The starting design is a 70-residue minibinder that lays two helices against chromosome partitioning protein ParA from Gammaproteobacteria, covering one target helix and reaching along the loop beyond it. All structures and binding outcomes here are computed rather than measured.

Target sequence: MPEQQLRAQLEALQQTLDDPEFDLSAEERRSLEELANNLEARLLVSEANEESVADPSLADGINLLVEDFAERYPTLSATLRNVVQTLSNMGI

Starting design: SIIEVMIAILKQRRRRINEQIASTLKELRELAAAGGGGEVARRVLIRILAELLNELDAVLREIRRLEAQQ

Modelled complex:
Amino acid sequence: MPEQQLRAQLEALQQTLDDPEFDLSAEERRSLEELANNLEARLLVSEANEESVADPSLADGINLLVEDFAERYPTLSATLRNVVQTLSNMGI
Amino acid sequence: SIIEVMIAILKQRRRRINEQIASTLKELRELAAAGGGGEVARRVLIRILAELLNELDAVLREIRRLEAQQ
Repeated sequence: MPEQQLRAQLEALQQTLDDPEFDLSAEERRSLEELANNLEARLLVSEANEESVADPSLADGINLLVEDFAERYPTLSATLRNVVQTLSNMGI
Repeated sequence: SIIEVMIAILKQRRRRINEQIASTLKELRELAAAGGGGEVARRVLIRILAELLNELDAVLREIRRLEAQQ
């Protein structure tokens, strides 16, 4: 179920944000926090059957983060790539 | 340029919308922690999230459109 996949990916992102082993710049932290909030909001809206507009700009923004983290944090980069695929499977 | 000023205004609106999403999520978490009741309030907050997401997506589209003009 794509919603269950997205929730697991969101939880992994939230764990990364709380993990002091990840040395994130202020901008990187803000970008990941905004992404996590966006995903949580979309999950809540989807689970309640409310309407929202799909926008490919979200996936484009996430793919930039995938590239940014590919060498430093390959596990985080892989999680972000899986988010893009899960959003695509949901029609977003 | 005029386009650069328009993009800056849109980026400020993007920031404000992201802050509103974070605040609305905080309200939803506080509502859940309070327990019992609040189903009407929860539905209102989720509707607000849906509207905020629609506004965010529109702002992102306009930023990309203007950036493509440069």

The centre of the interface is nonpolar. Leu25 on the binder's first helix joins Ile46, Leu49, Ala50 and Leu53 on its second to cover target Ala41, Leu44, Val45 and Ala48. Polar contacts surround this patch: the first helix reaches target Glu34 and Glu40, while the second meets target Arg42, Asp55, Asp60 and the backbone of Val53. Each mutant is made from the running best, initially this design, and compared with it.

## Proline in place of Leu25

Binder Leu25 rests against target Asn37, Glu40 and Ala41. Per the model, proline in its place probably lowers affinity for the target sharply. The proline touches target Glu40 and Leu44, and new contacts appear at binder Ala22, Ile46 and Leu49. Proline lacks the amide hydrogen that a helix needs, so it may distort the helix as well as uncovering target Ala41.

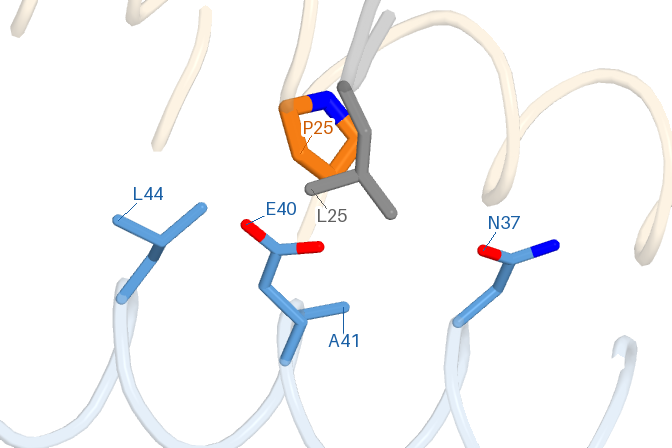
Proline (orange) in place of binder Leu25 (gray), with target Asn37, Glu40, Ala41 and Leu44 in blue. Throughout, dashed lines are the polar contacts of just the one model drawn; the description keeps to bonds found in a majority of the models.

## Phenylalanine in place of Arg29

One turn further along, binder Arg29 forms a salt bridge with target Glu40. The phenylalanine mutant is dropped, as it is predicted to bind far worse. The model cannot place it reliably on the target. An aromatic ring offers the carboxylate no complementary charge, which suggests that the salt bridge helps anchor the first helix.

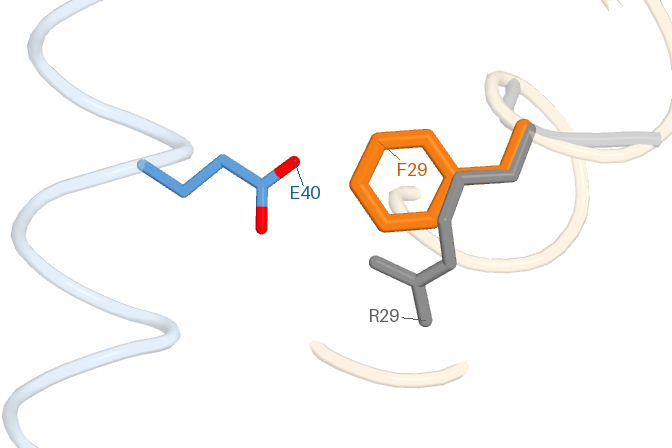
Phenylalanine in place of binder Arg29, overlaid on the earlier design's pose beside target Glu40.

## Phenylalanine in place of Leu25, tyrosine in place of Arg29

Both original binder residues meet target Glu40, and Leu25 also touches target Asn37 and Ala41. Carrying the two aromatics, the modelled complex appears much less stable than the running best. Phe25 keeps the leucine's partners and adds target Leu44, but Tyr29 finds no lasting partner, and binder Asn54 loses its hydrogen bond. The missing salt bridge could account for the decline, so the effect of Phe25 alone remains unknown.

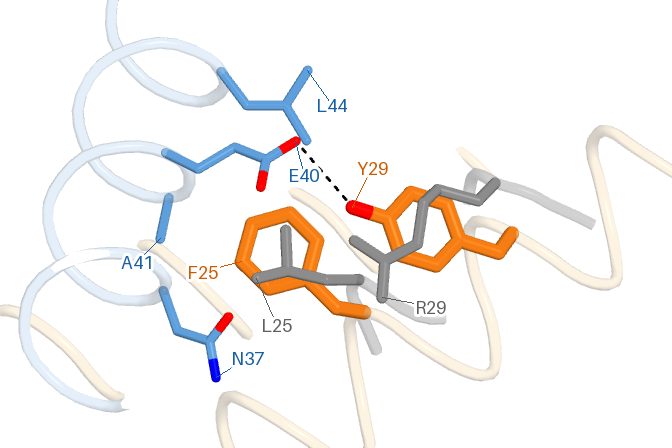
Phenylalanine and tyrosine in place of binder Leu25 and Arg29, with target Asn37, Glu40, Ala41 and Leu44.

## Arginine in place of Asn18, tryptophan in place of Arg29

On the binder's first helix, Asn18 hydrogen-bonds to target Glu34 and Arg29 pairs with target Glu40. Once both mutations are introduced, the predicted interaction weakens greatly. No dependable binding geometry emerges. The result again fits a need for the salt bridge, although the share due to Arg18 cannot be separated.

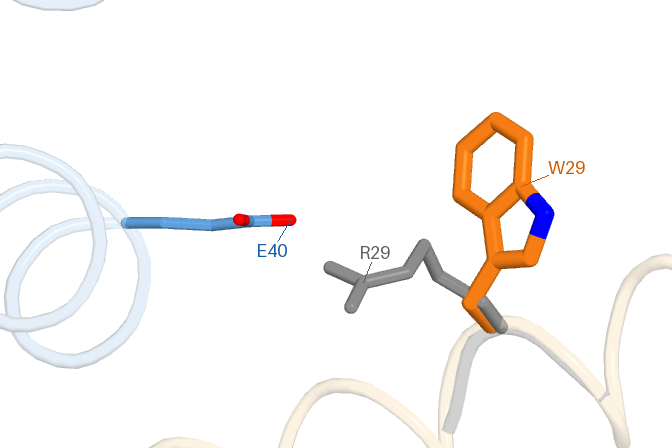
Tryptophan in place of binder Arg29, superimposed on the earlier design's pose near target Glu40.

## Valine in place of Ile46, glutamine in place of Arg64

These sites lie far apart on the binder's second helix, Ile46 against target Val45 and Ala48, and Arg64 in a salt bridge with target Asp60. Should both mutations be adopted, the target is expected to be held about equally tightly. Val46 retains only target Val45, and Gln64 merely brushes target Ser57 and Asp60. Both edges seem to have some slack. The starting design remains the running best.

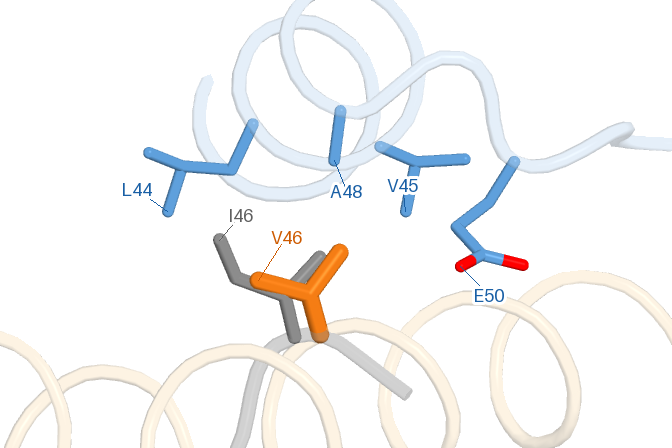
Valine in place of binder Ile46, with target Leu44, Val45, Ala48 and Glu50.

## Aspartate in place of Arg15, glutamate in place of Leu53

Binder Arg15 sits near the like charge of target Arg30, while binder Leu53 lies against target Ala41 and Arg42. With the two acids, the design likely ranks below the running best in predicted binding. Asp15 forms a salt bridge with target Arg30, as Glu53 does with target Arg42. However, Asp15 also approaches target Glu34, which loses its hydrogen bond to binder Asn18. That repulsion, or the cost of burying a carboxylate in the nonpolar patch, may outweigh the new ion pairs.

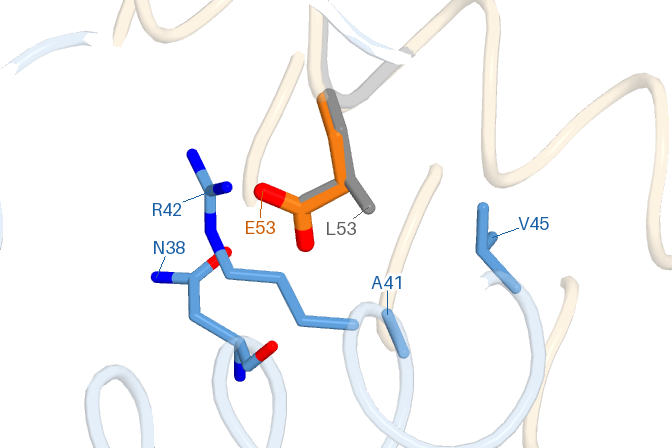
Glutamate in place of binder Leu53, with target Asn38, Ala41, Arg42 and Val45.

## Methionine in place of Asn54

Binder Asn54, on the second helix, hydrogen-bonds to the backbone of Val53 in the target's loop. Per the model, methionine here probably leaves affinity about unchanged. It only grazes that valine, so the hydrogen bond appears dispensable in this design. The mutation is not carried forward.

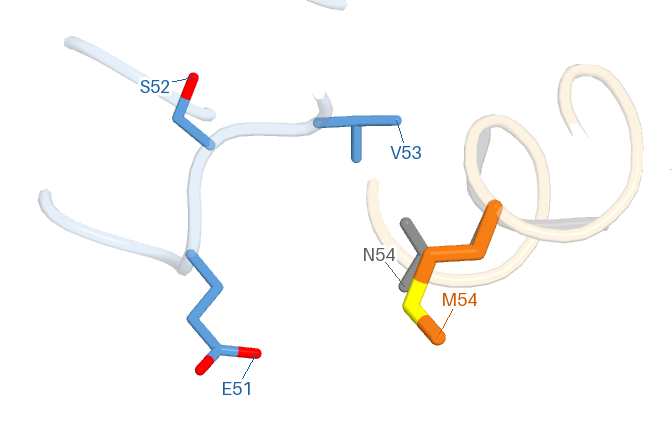
Methionine in place of binder Asn54, beside target Glu51, Ser52 and Val53.

## Arginine in place of Leu25

This mutation puts a charge where binder Leu25 meets target Asn37, Glu40 and Ala41. The arginine mutant is set aside, with weaker predicted binding. Arg25 keeps those neighbours and hydrogen-bonds to target Asn37, as does the backbone of binder Asn18. Yet binder Ile21 loses touch with that asparagine, and binder Arg29 loses its salt bridge. The long polar side chain seems to disrupt an arrangement that leucine supports.

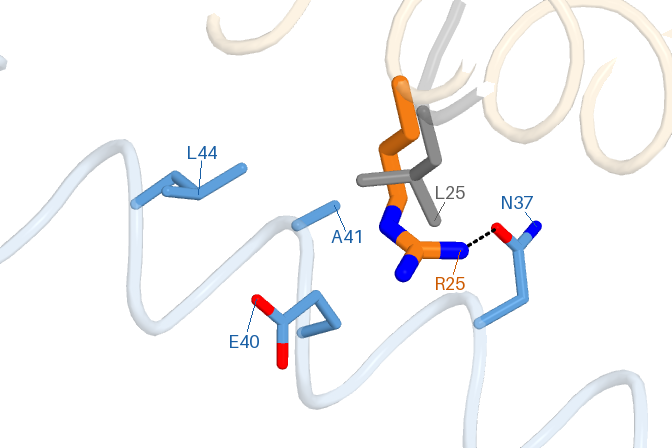
Arginine in place of binder Leu25, with target Asn37, Glu40, Ala41 and Leu44.

## Serine in place of Arg64

Near the binder's C-terminus, Arg64 pairs with target Asp60. Carrying serine, the computed complex appears about as stable as the running best, which is retained. Ser64 makes only glancing contact with target Ser57. As with glutamine, losing this salt bridge costs little, perhaps because water competes well for charges at the rim.

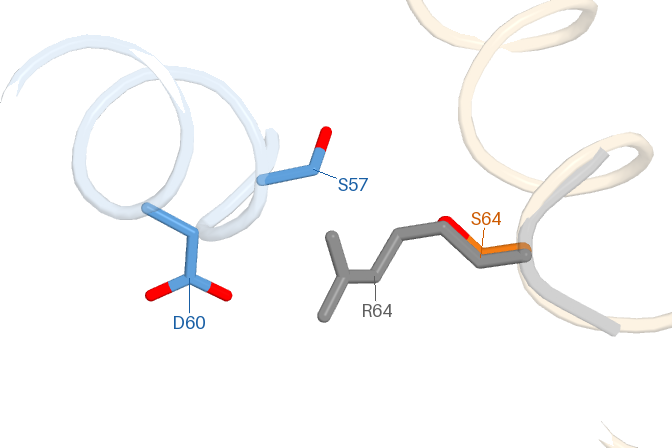
Serine in place of binder Arg64, with target Ser57 and Asp60.

## Isoleucine in place of Ala22

Binder Ala22, on the first helix, scarcely reaches target Asn37. Once isoleucine is introduced, the predicted interaction persists essentially unaltered, and alanine stays. Ile22 settles against that asparagine, while the distant salt bridge of binder Arg64 disappears. Extra hydrocarbon against a polar amide presumably earns little.

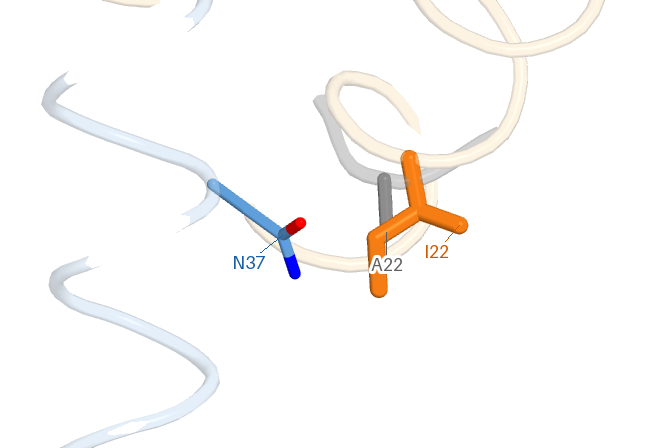
Isoleucine in place of binder Ala22, next to target Asn37.

## Glutamate in place of Asn54, methionine in place of Leu60

Binder Asn54 bonds to the backbone of target Val53, and binder Leu60 just skims target Asp55 and Ser57. Should this pair be adopted, the target is predicted to be held about as tightly as before. Glu54 leans on target Val53 without the hydrogen bond, and Met60 hardly meets target Ser57. Neither seems to add much, and neither is kept.

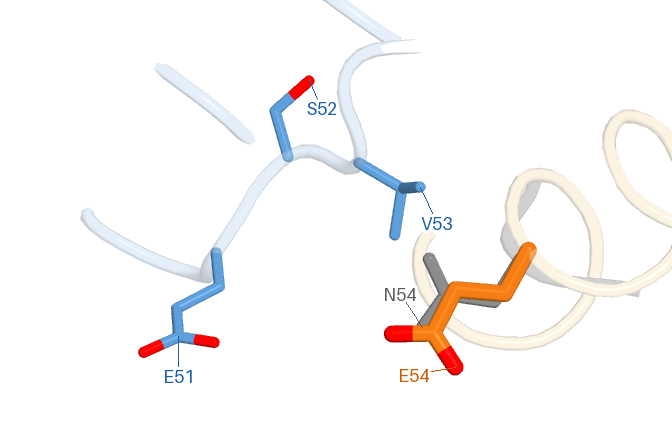
Glutamate in place of binder Asn54, with target Glu51, Ser52 and Val53.

## Valine in place of Ile21

Binder Ile21, on the first helix, contacts target Asn37. With valine, the design likely ranks alongside the running best in predicted binding. The shorter side chain preserves the contact, suggesting that isoleucine's extra carbon matters little. The starting design is still the running best.

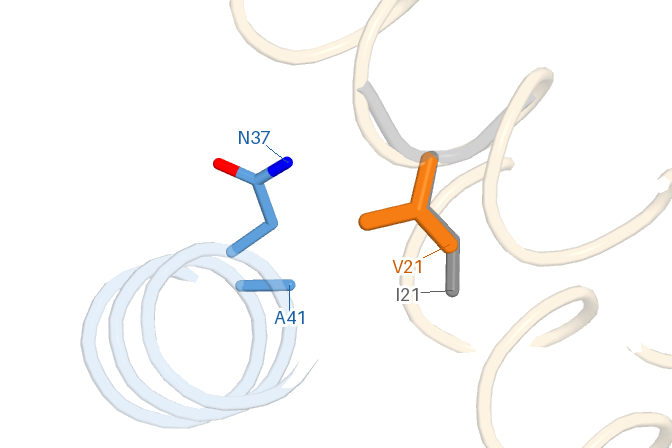
Valine in place of binder Ile21, with target Asn37 and Ala41.

## Arginine in place of Ala41, lysine in place of Arg61

The binder's own Ala41, on its second helix, has no consistent contact with the target, whereas binder Arg61 forms a salt bridge with target Asp55. Per the model, the two mutations together probably boost affinity, and this mutant becomes the running best. Arg41 still finds no regular partner, and Lys61 gives up the salt bridge for a faint touch on target Ser57. The contacts do not explain the gain, and neither mutation can be credited alone.

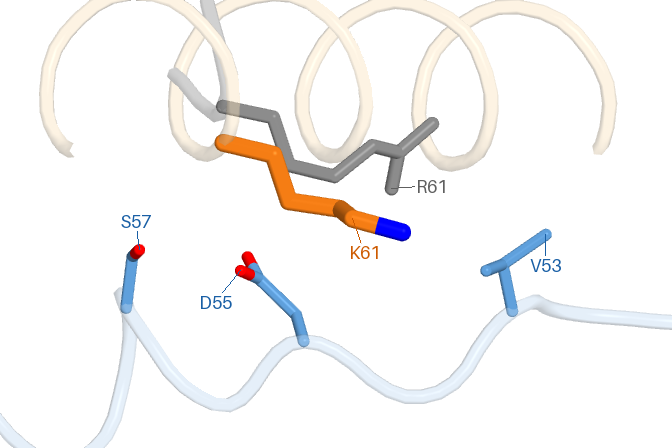
Lysine in place of binder Arg61, with target Val53, Asp55 and Ser57.

## Threonine in place of Asp57

In the new running best, binder Asp57 lies against target Asp55, acid beside acid, and no longer shows its original salt bridge to target Arg42. The threonine mutant is predicted to bind better and is kept as the running best. Thr57 maintains contact with target Asp55, and binder Ile46 now reaches target Glu50. The likely benefit is that a small neutral side chain fills the site without charge repulsion.

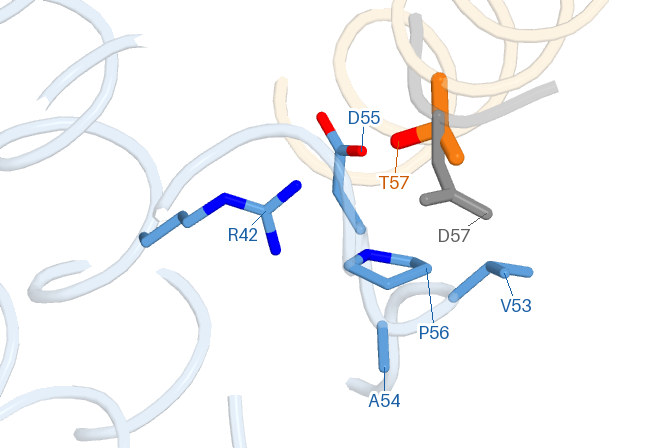
Threonine in place of binder Asp57, with target Arg42, Val53, Ala54, Asp55 and Pro56.

## Aspartate in place of Asn54

Binder Asn54 now nestles against target Ser52 and Val53, still hydrogen-bonded to the valine's backbone. Carrying aspartate, the modelled complex appears far less stable than the running best. Asp54 disengages, and binder Ile46, Thr57 and Arg64 lose contact with target Glu50, Asp55 and Ser57, respectively. Since methionine and glutamate are tolerated in the starting design, neither the lost bond nor charge alone is a sufficient explanation. A carboxylate on so short a side chain may be unable to avoid the acidic loop, or the newer design may depend more on this site.

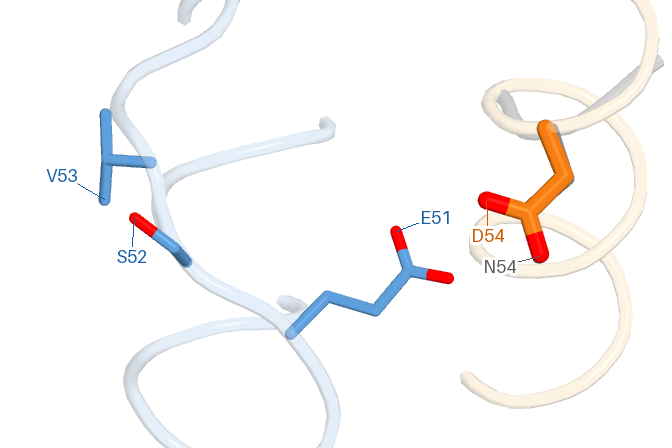
Aspartate in place of binder Asn54, with target Glu51, Ser52 and Val53.

## Tryptophan in place of Ile21

Binder Ile21 still rests against target Asn37. With tryptophan, the design likely ranks far below the running best in predicted binding. Its position on the target becomes uncertain. Given that valine is accepted here, the large indole probably crowds the target helix.

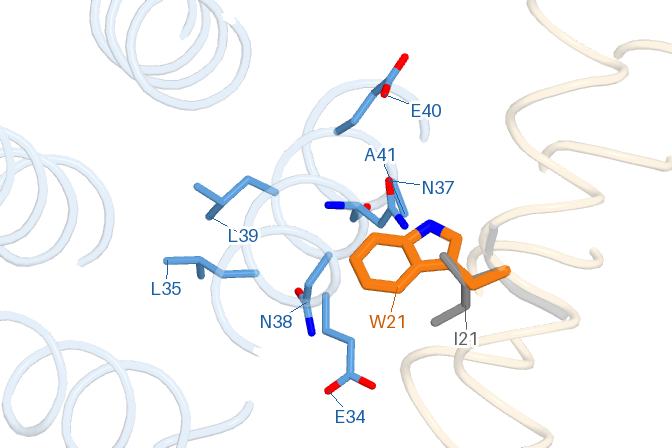
Tryptophan in place of binder Ile21, overlaid on the earlier design's pose near target Glu34, Asn37, Asn38 and Ala41.

## The final design

The overall best carries arginine in place of binder Ala41, threonine in place of Asp57 and lysine in place of Arg61. It is predicted to bind far better than the starting design, and its confidently modelled interface also includes a salt bridge from binder Arg47 to target Glu50.

Final design: SIIEVMIAILKQRRRRINEQIASTLKELRELAAAGGGGEVRRRVLIRILAELLNELTAVLKEIRRLEAQQ

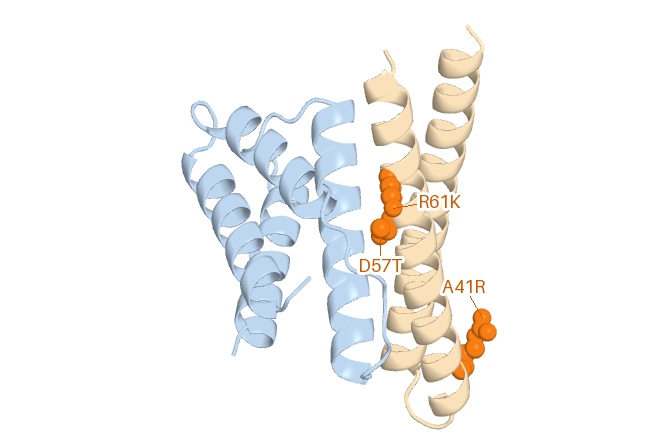
The final complex, with the target pale blue, the binder pale orange and the side chains that differ from the start as orange spheres.

## What this target wants from a binder

The predictions favor an aliphatic centre, with binder Leu25, Ile46, Leu49, Ala50 and Leu53 covering the target helix from Ala41 to Ala48. On the binder's first helix, they favor arginine at 29 opposite target Glu40 and a compact branched residue at 21 against target Asn37, with Asn18 retaining its hydrogen bond to target Glu34. Facing the acidic loop, neutral polar residues serve well: asparagine at binder position 54 and threonine at 57. Binder Arg41 and Lys61 are supported only as a pair, while positions 22 and 64 tolerate the changes tried.

The same predictions argue against proline or arginine at binder position 25, aromatics at 29, tryptophan at 21, aspartate at 54 or 57 and, less certainly, glutamate at 53. They favor preserving the central fit and relieving repulsion at the loop over simply adding salt bridges.